An arginine on one of the target's helices set the character of this site, offering both a positive charge for pairing and a long side chain for a binder to lean on. The target was an ABM domain-containing protein from Gammaproteobacteria, and the starting design was a 91-residue minibinder. All structures and binding effects here were computed, and none was measured in an experiment.

Target: MYGFILHAHTRPERAEAFEQLFRAYVEPSRAEPGCVQYHMLRDAADPSQFIFFEVWASREAFAEHTALPHMRAFSERRMDYLQRDFEIREIEMLSA

Starting design: MSKFEGEDYKKLSKEEKKELVDEIKEEFEEELEEWKEMLENGESVSLKEVNEYTLEYVKLVWDVGDNSKFADEALVEMAKAYMKLYKEIKR

Predicted structure:
Amino acid sequence: MYGFILHAHTRPERAEAFEQLFRAYVEPSRAEPGCVQYHMLRDAADPSQFIFFEVWASREAFAEHTALPHMRAFSERRMDYLQRDFEIREIEMLSA
Amino acid sequence: MSKFEGEDYKKLSKEEKKELVDEIKEEFEEELEEWKEMLENGESVSLKEVNEYTLEYVKLVWDVGDNSKFADEALVEMAKAYMKLYKEIKR
Repeated sequence: MYGFILHAHTRPERAEAFEQLFRAYVEPSRAEPGCVQYHMLRDAADPSQFIFFEVWASREAFAEHTALPHMRAFSERRMDYLQRDFEIREIEMLSA
Repeated sequence: MSKFEGEDYKKLSKEEKKELVDEIKEEFEEELEEWKEMLENGESVSLKEVNEYTLEYVKLVWDVGDNSKFADEALVEMAKAYMKLYKEIKR
């Protein structure tokens, strides 16, 4: 399994657009064969700060996710939404 | 594809850009529906072709819409339409 916490530090003026776009991706992402966990969260005090808790069956399953055309297109334009690049911290699942 | 190429869209008004984004989205959704009908009729559909077509149209909406609200909304609808077809291809 490959699990991580991803922090998205969005530009305040783009935060709503980022939220709407990625909220629409939640159900499709969960439907991918390699998706084990997929949770989109927002900092309770700062609406521009988003957190994704994701667990994929393997690194290859995650690579397939990032290779989807809309994910690839977003990746090219991601800095239009972000103050700085995504921060990813790999995690180990200690419970089910 | 090539009918949307070129830099002419950079000189369009905001209203003209919105109309173009709507047209791009509609054409994209119609093509995906045609691929879905092919699957329903037992014909094979190339995921590679679908992915390359989708990438091109999504990038075009981003380029034409330039972070506008109407482009953001179109991108959401296009992603939803793509994932429906993707699920059918992967069945």

That arginine was Arg77. In the starting model, the binder's second helix ran along the target from Pro69 past Ala73 to Arg77. The following loop reached the target's Arg14, and the third helix crossed its Leu21, Tyr25, His70 and Leu68. Every substitution was made in the binder, on the best design so far.

## Mutant 1: K59F/D72S

The sequence containing K59F/D72S was predicted to bind more loosely than the starting design. In the second helix, Lys59 had formed a salt bridge with the target's Glu76, whereas phenylalanine only packed against Ala73, Glu76 and Arg77. In the third, Asp72 had paired with the target's Arg14 and hydrogen-bonded to Tyr81, while serine just grazed Gln20 and Leu21. Either lost charge pair could have been responsible.

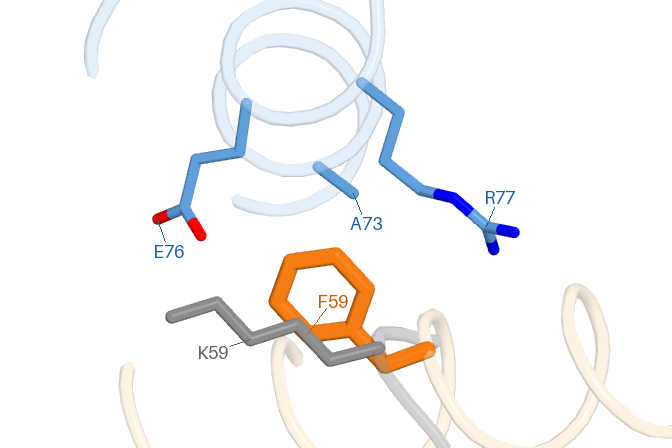
K59F beside Ala73, Glu76 and Arg77, with the old side chain in gray, the new one in orange and target residues in blue. The close-ups each come from a single predicted structure, whose polar contacts are dashed; the text goes by what most predictions agree on, which may be fewer bonds.

## Mutant 2: N51L

For N51L, the computed effect on binding was unfavorable. Leucine rested on the target's Pro69, just as asparagine had. Elsewhere, the binder's Tyr82 gained hydrogen bonding to the target's His70, but its Leu55 came off Ala73 and its Trp62 lost a hydrogen bond to Tyr81. These mixed changes offered no clear explanation.

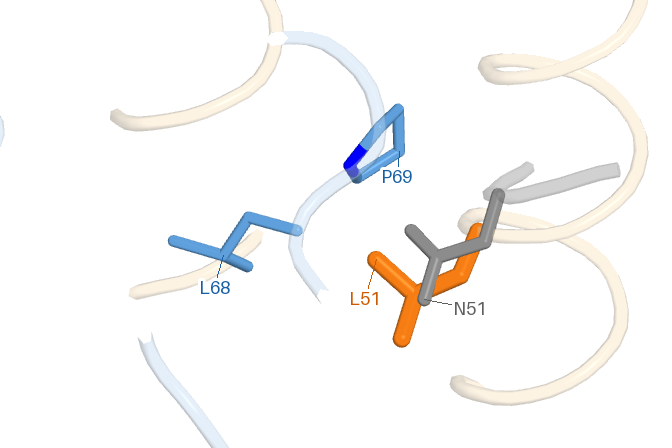
N51L with the target's Leu68 and Pro69.

## Mutant 3: D63T

From what the model said, D63T likely diminished binding. Asp63, in the second helix, had made a salt bridge with the target's Arg77. Threonine, uncharged and branched close to the backbone, found no steady partner, and neighboring Trp62 lost its hydrogen bond to the target's Tyr81. As a lone substitution, this suggested that a negative charge facing Arg77 was worth keeping.

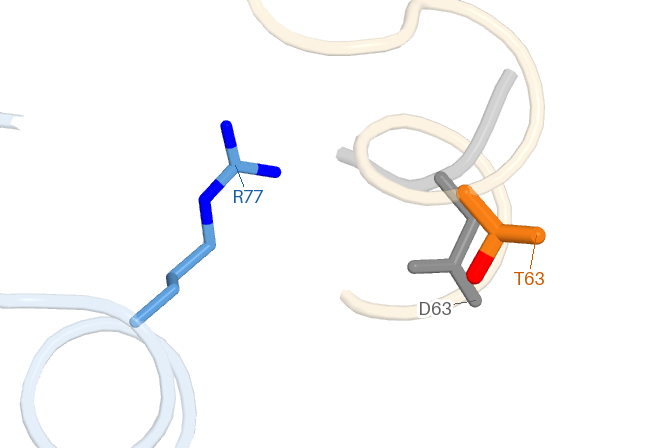
D63T with the target's Arg77.

## Mutant 4: N67L/Y86L

With N67L/Y86L, the binder was expected to hold the target less tightly. Asn67, in the loop, had hydrogen-bonded to the target's Arg14 and Asp80, but leucine merely lay against Arg14 and Tyr81. In the third helix, Tyr86 had covered the target's Leu68, which the shorter leucine hardly reached. The binder's Tyr82 and Met83 also lost packing on His70 and Pro28, respectively, so the cost could not be assigned to one position.

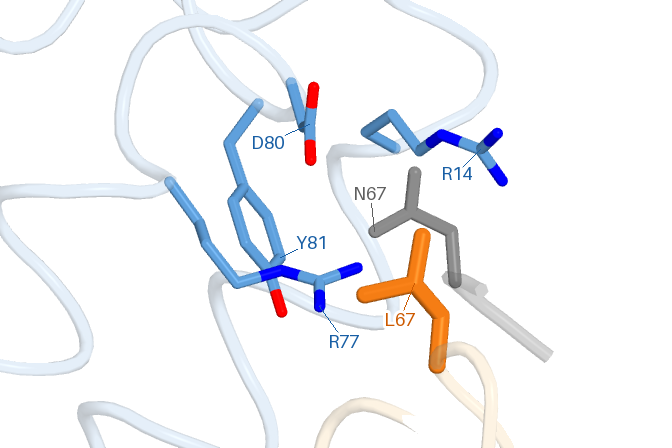
N67L among the target's Arg14, Arg77, Asp80 and Tyr81.

## Mutant 5: N51S/K87R

The pair N51S/K87R came out neutral for predicted binding. Serine gave up asparagine's packing on the target's Pro69, only brushing it along with Ala67 and Arg72. Arginine at 87 stayed as marginal to the target's Ala31 as lysine had been. Unless the two effects canceled, Asn51's packing contributed little. The starting design remained the best so far.

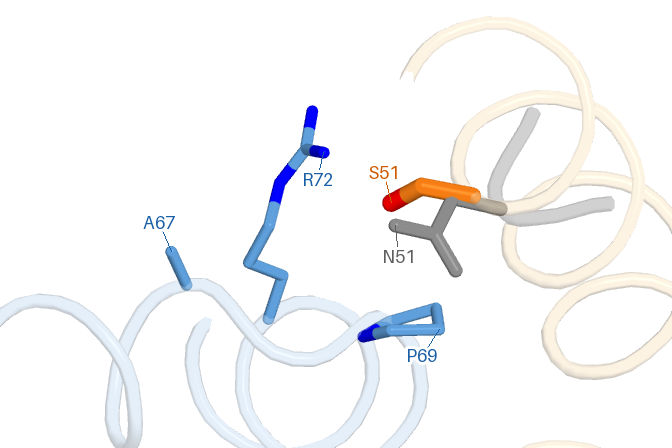
N51S near the target's Ala67, Pro69 and Arg72.

## Mutant 6: A79K

According to the model, A79K likely had no effect on binding. Ala79, in the third helix, sat against the target's Tyr25 and His70. Lysine kept that packing, reached Pro28 and hydrogen-bonded to His70. However, the binder's Asn67, Asp72 and Val76 lost interactions with Arg14, Tyr81 and Leu21, respectively, which may have offset the gain. Alanine stayed.

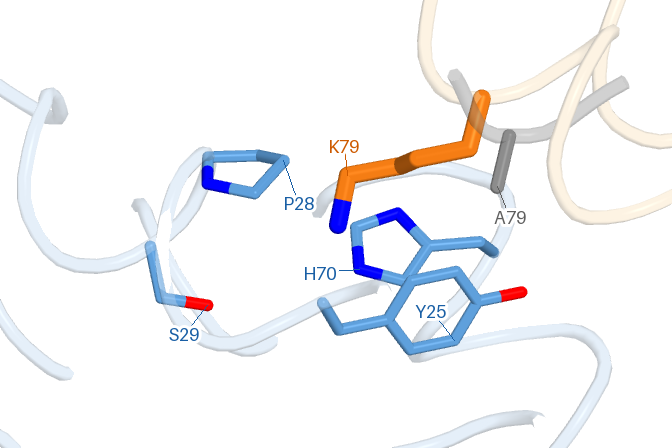
A79K with the target's Tyr25, Pro28, Ser29 and His70.

## Mutant 7: W62M/V76I

The sequence containing W62M/V76I bound more tightly in the prediction and became the best design so far. Trp62, in the second helix, had spread across the target's Leu21, Ala73, Phe74, Arg77 and Tyr81, hydrogen-bonding to the last. Methionine kept just the packing on Ala73 and Arg77 and a backbone hydrogen bond to Arg77. In the third helix, isoleucine met the target's Leu21 and Ala24, as valine had.

Flexible methionine may have fitted more easily, or isoleucine's extra carbon may have filled space better. Neither was tested alone, but a broader footprint was evidently no guarantee of a better prediction.

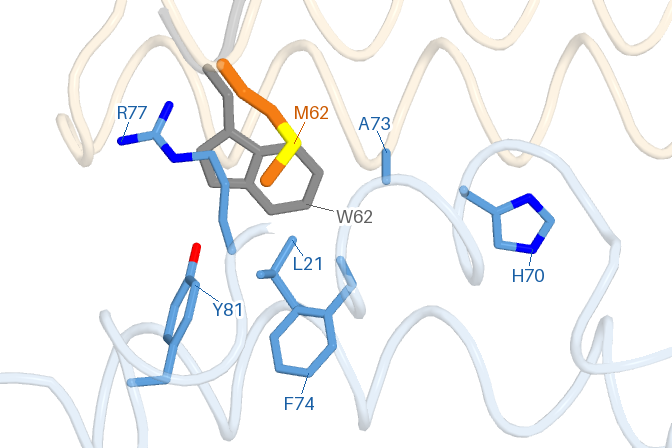
W62M among the target's Leu21, His70, Ala73, Phe74, Arg77 and Tyr81.

## Mutant 8: E52R

The modelled effect of E52R on binding was neutral, and it was not kept. Glu52, in the second helix, had formed a salt bridge with the target's Arg72, and arginine made no lasting contact in its place. Meanwhile, the binder's Lys90 picked up a salt bridge with the target's Glu64. Either that compensated or the original pair mattered little.

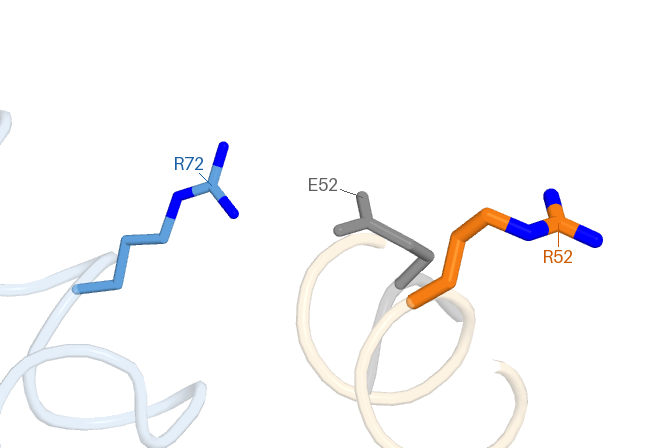
E52R with the target's Arg72.

## Mutant 9: N51E/N67D

Judging by the model, N51E/N67D likely weakened binding a great deal. Glutamate at 51 lost the packing on the target's Pro69 and formed no salt bridge with nearby Arg72. Aspartate at 67 lost asparagine's hydrogen bonds to the target's Arg14 and Asp80, barely reaching Arg14 and Ala17. Its negative charge may have been unwelcome near Asp80, though either substitution could have driven the decline.

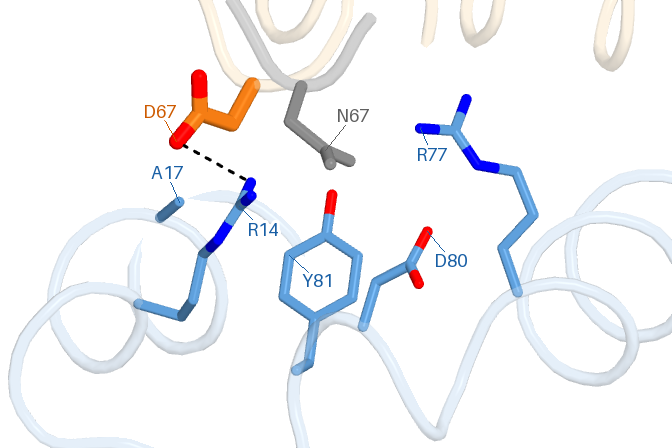
N67D with the target's Arg14, Ala17, Arg77, Asp80 and Tyr81.

## Mutant 10: L55K/A79I

The design carrying L55K/A79I was predicted to bind far more loosely. Leu55, in the second helix, had packed on the target's Pro69, Arg72 and Ala73. Lysine did too, and even gained a salt bridge with Glu76, but it brought a positive charge close to Arg72. Isoleucine at 79 kept alanine's partners, Tyr25 and His70, while the binder's Met83 lost hold of His70. Charge repulsion and crowding by a branched side chain were both plausible causes.

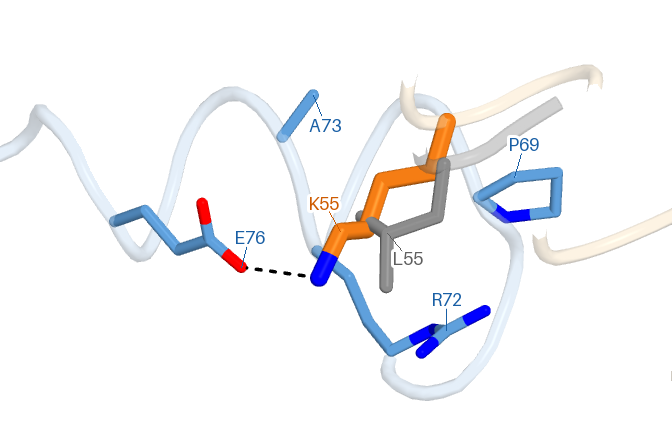
L55K with the target's Pro69, Arg72, Ala73 and Glu76.

## Mutant 11: K87L

K87L was computed to be favorable for binding and joined the best design so far. Lysine, late in the third helix, had scarcely met the target's Ala31, whereas leucine packed against it. A nonpolar side chain probably suited alanine's methyl group better than lysine or the earlier arginine. Nearby, the binder's Met83 gained packing on the target's Leu68, and Lys90 paired with Glu64. The improvement came despite lost hydrogen bonds from the binder's Asn67 and Asp72 to Asp80 and Tyr81.

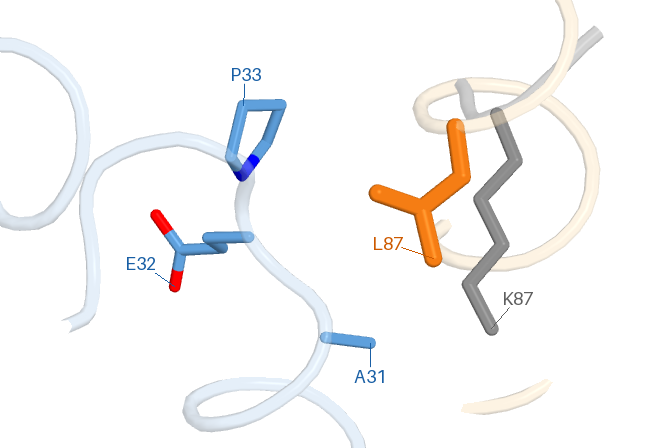
K87L beside the target's Ala31, Glu32 and Pro33.

## Mutant 12: N67G/K80L

The model indicated that N67G/K80L likely enhanced binding, and both substitutions were carried forward. Glycine surrendered Asn67's hydrogen bonding and packing with the target's Arg14. In the third helix, Lys80 had only skimmed the target's Ala24, but leucine settled onto Pro28. That nonpolar contact may have supplied the gain, or glycine may have eased the loop's turn. Either way, the design could improve without the loop's hydrogen bonds to Arg14.

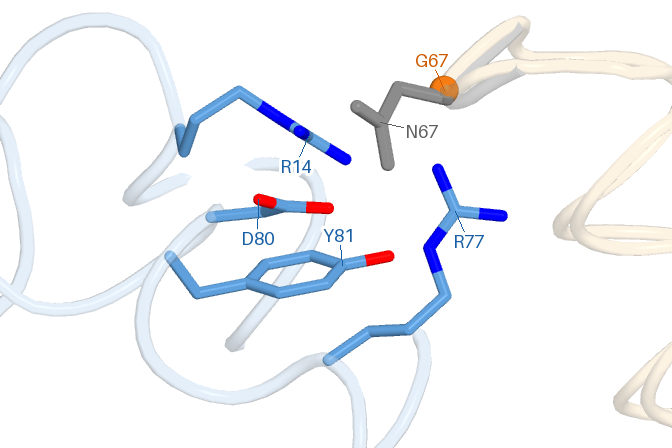
N67G with the target's Arg14, Arg77, Asp80 and Tyr81.

## Mutant 13: Y86L/K90E

The sequence containing Y86L/K90E had much weaker predicted binding than the best design so far. Leucine again fell short of the target's Leu68, where Tyr86 had packed, and the binder's Tyr82 again slipped off His70. Reversing the charge at 90 broke the salt bridge with the target's Glu64 and left glutamate just brushing Pro33. Both mutants containing Y86L fared poorly, pointing toward tyrosine, although each carried another change.

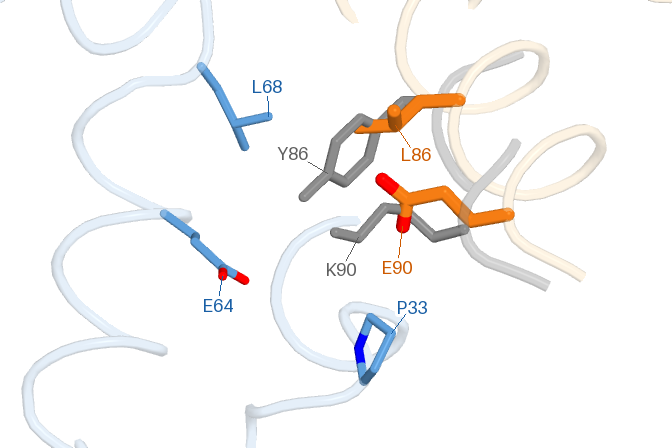
Y86L/K90E with the target's Pro33, Glu64 and Leu68.

## Mutant 14: A79L/Y82F

For A79L/Y82F, the expected effect on binding was unfavorable. Leucine met the same target residues as Ala79, Tyr25 and His70, while neighboring Leu80 lost its contact with the target's Pro28. Phenylalanine at 82 kept tyrosine's packing on the target's Leu68 and Pro69 but not on His70. Extra bulk at 79 or the missing hydroxyl at 82 may have unsettled the third helix.

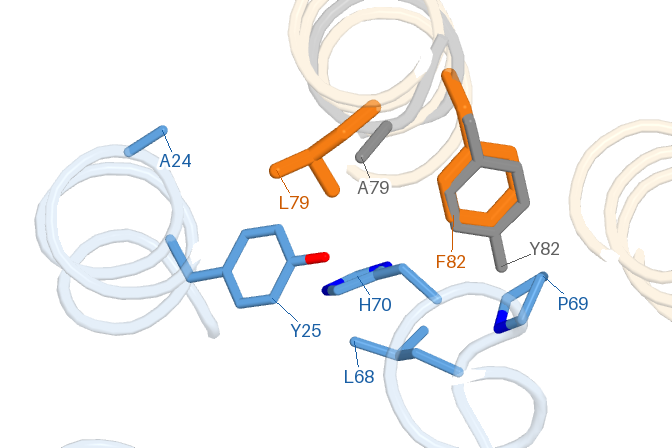
A79L/Y82F with the target's Ala24, Tyr25, Leu68, Pro69 and His70.

## Mutant 15: M62F

From the model's results, M62F likely left binding about the same, so methionine stayed. Phenylalanine retained the packing on the target's Ala73 and Arg77 and added Phe74 and Tyr81, but the backbone hydrogen bond to Arg77 disappeared. The position appeared to accept either a flexible or an aromatic nonpolar side chain.

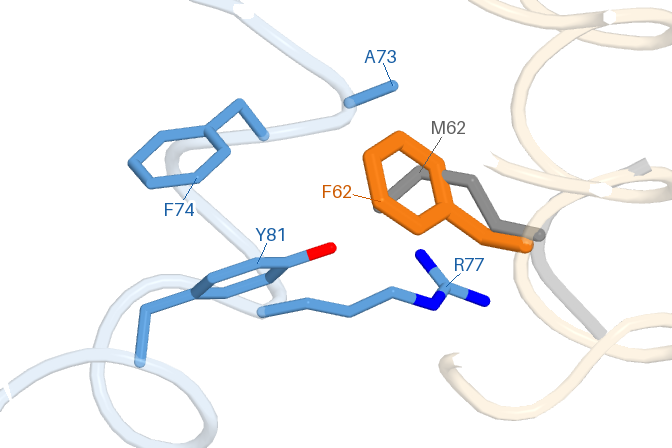
M62F with the target's Ala73, Phe74, Arg77 and Tyr81.

## Mutant 16: N51F/A79M

With N51F/A79M, the binder was predicted to grip the target far less tightly. Phenylalanine at 51 extended the packing from the target's Pro69 to Arg72, and methionine at 79 added Pro28 to Tyr25 and His70. Yet the whole binder shifted. Its Gly67, Lys69 and Asp72 engaged the target's Gln20, while its Val58 left Ala73 and Met62 lost the backbone hydrogen bond to Arg77. One or both larger side chains may have pushed it out of place.

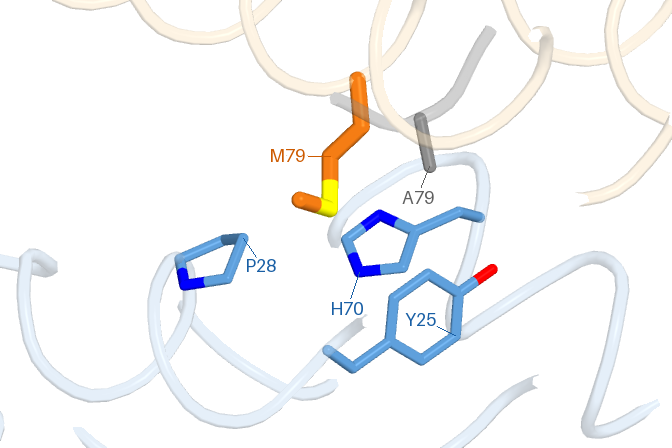
A79M with the target's Tyr25, Pro28 and His70.

## What the target wanted

The best design overall was mutant 12, which had accumulated W62M/N67G/V76I/K80L/K87L. Its predicted binding was far better than the starting design's, and its interface was modelled with confidence.

Final design: MSKFEGEDYKKLSKEEKKELVDEIKEEFEEELEEWKEMLENGESVSLKEVNEYTLEYVKLVMDVGDGSKFADEALIEMALAYMKLYLEIKR

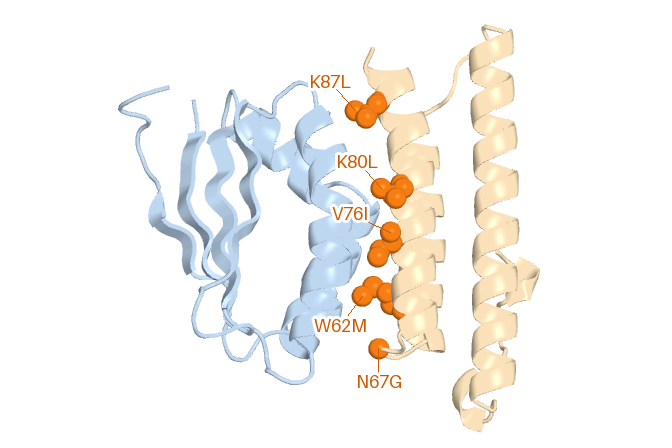
The final complex, with the target in pale blue, the binder in pale orange and side chains that differ from the start as orange spheres.

The predictions favored two helices with nonpolar contact faces and well-matched charges alongside. On the binder's second helix, Thr54, Leu55 and Val58 covered the target's Pro69 and Ala73, while methionine or phenylalanine at 62 lay on Ala73 and Arg77. On the third, Ile76 met the target's Leu21 and Ala24, Leu80 met Pro28, and Leu87 met Ala31. The binder's Tyr82, Met83 and Tyr86 gathered around Leu68, with the first two also on His70.

Among the charges, the clearest computed case was for the binder's Asp63 opposite Arg77. Lys59 opposite the target's Glu76 and Lys90 opposite Glu64 also looked worth keeping, though they were changed only in double mutants. The binder's Glu52 proved replaceable, and glycine served at loop position 67.

The predictions argued against large nonpolar residues at binder position 51 and, on evidence from paired substitutions, against lysine at 55, aspartate at 67 and trimming either Tyr82 or Tyr86. At 79, alanine was enough: lysine was tolerated, but isoleucine, leucine and methionine appeared only in mutants predicted to bind more weakly.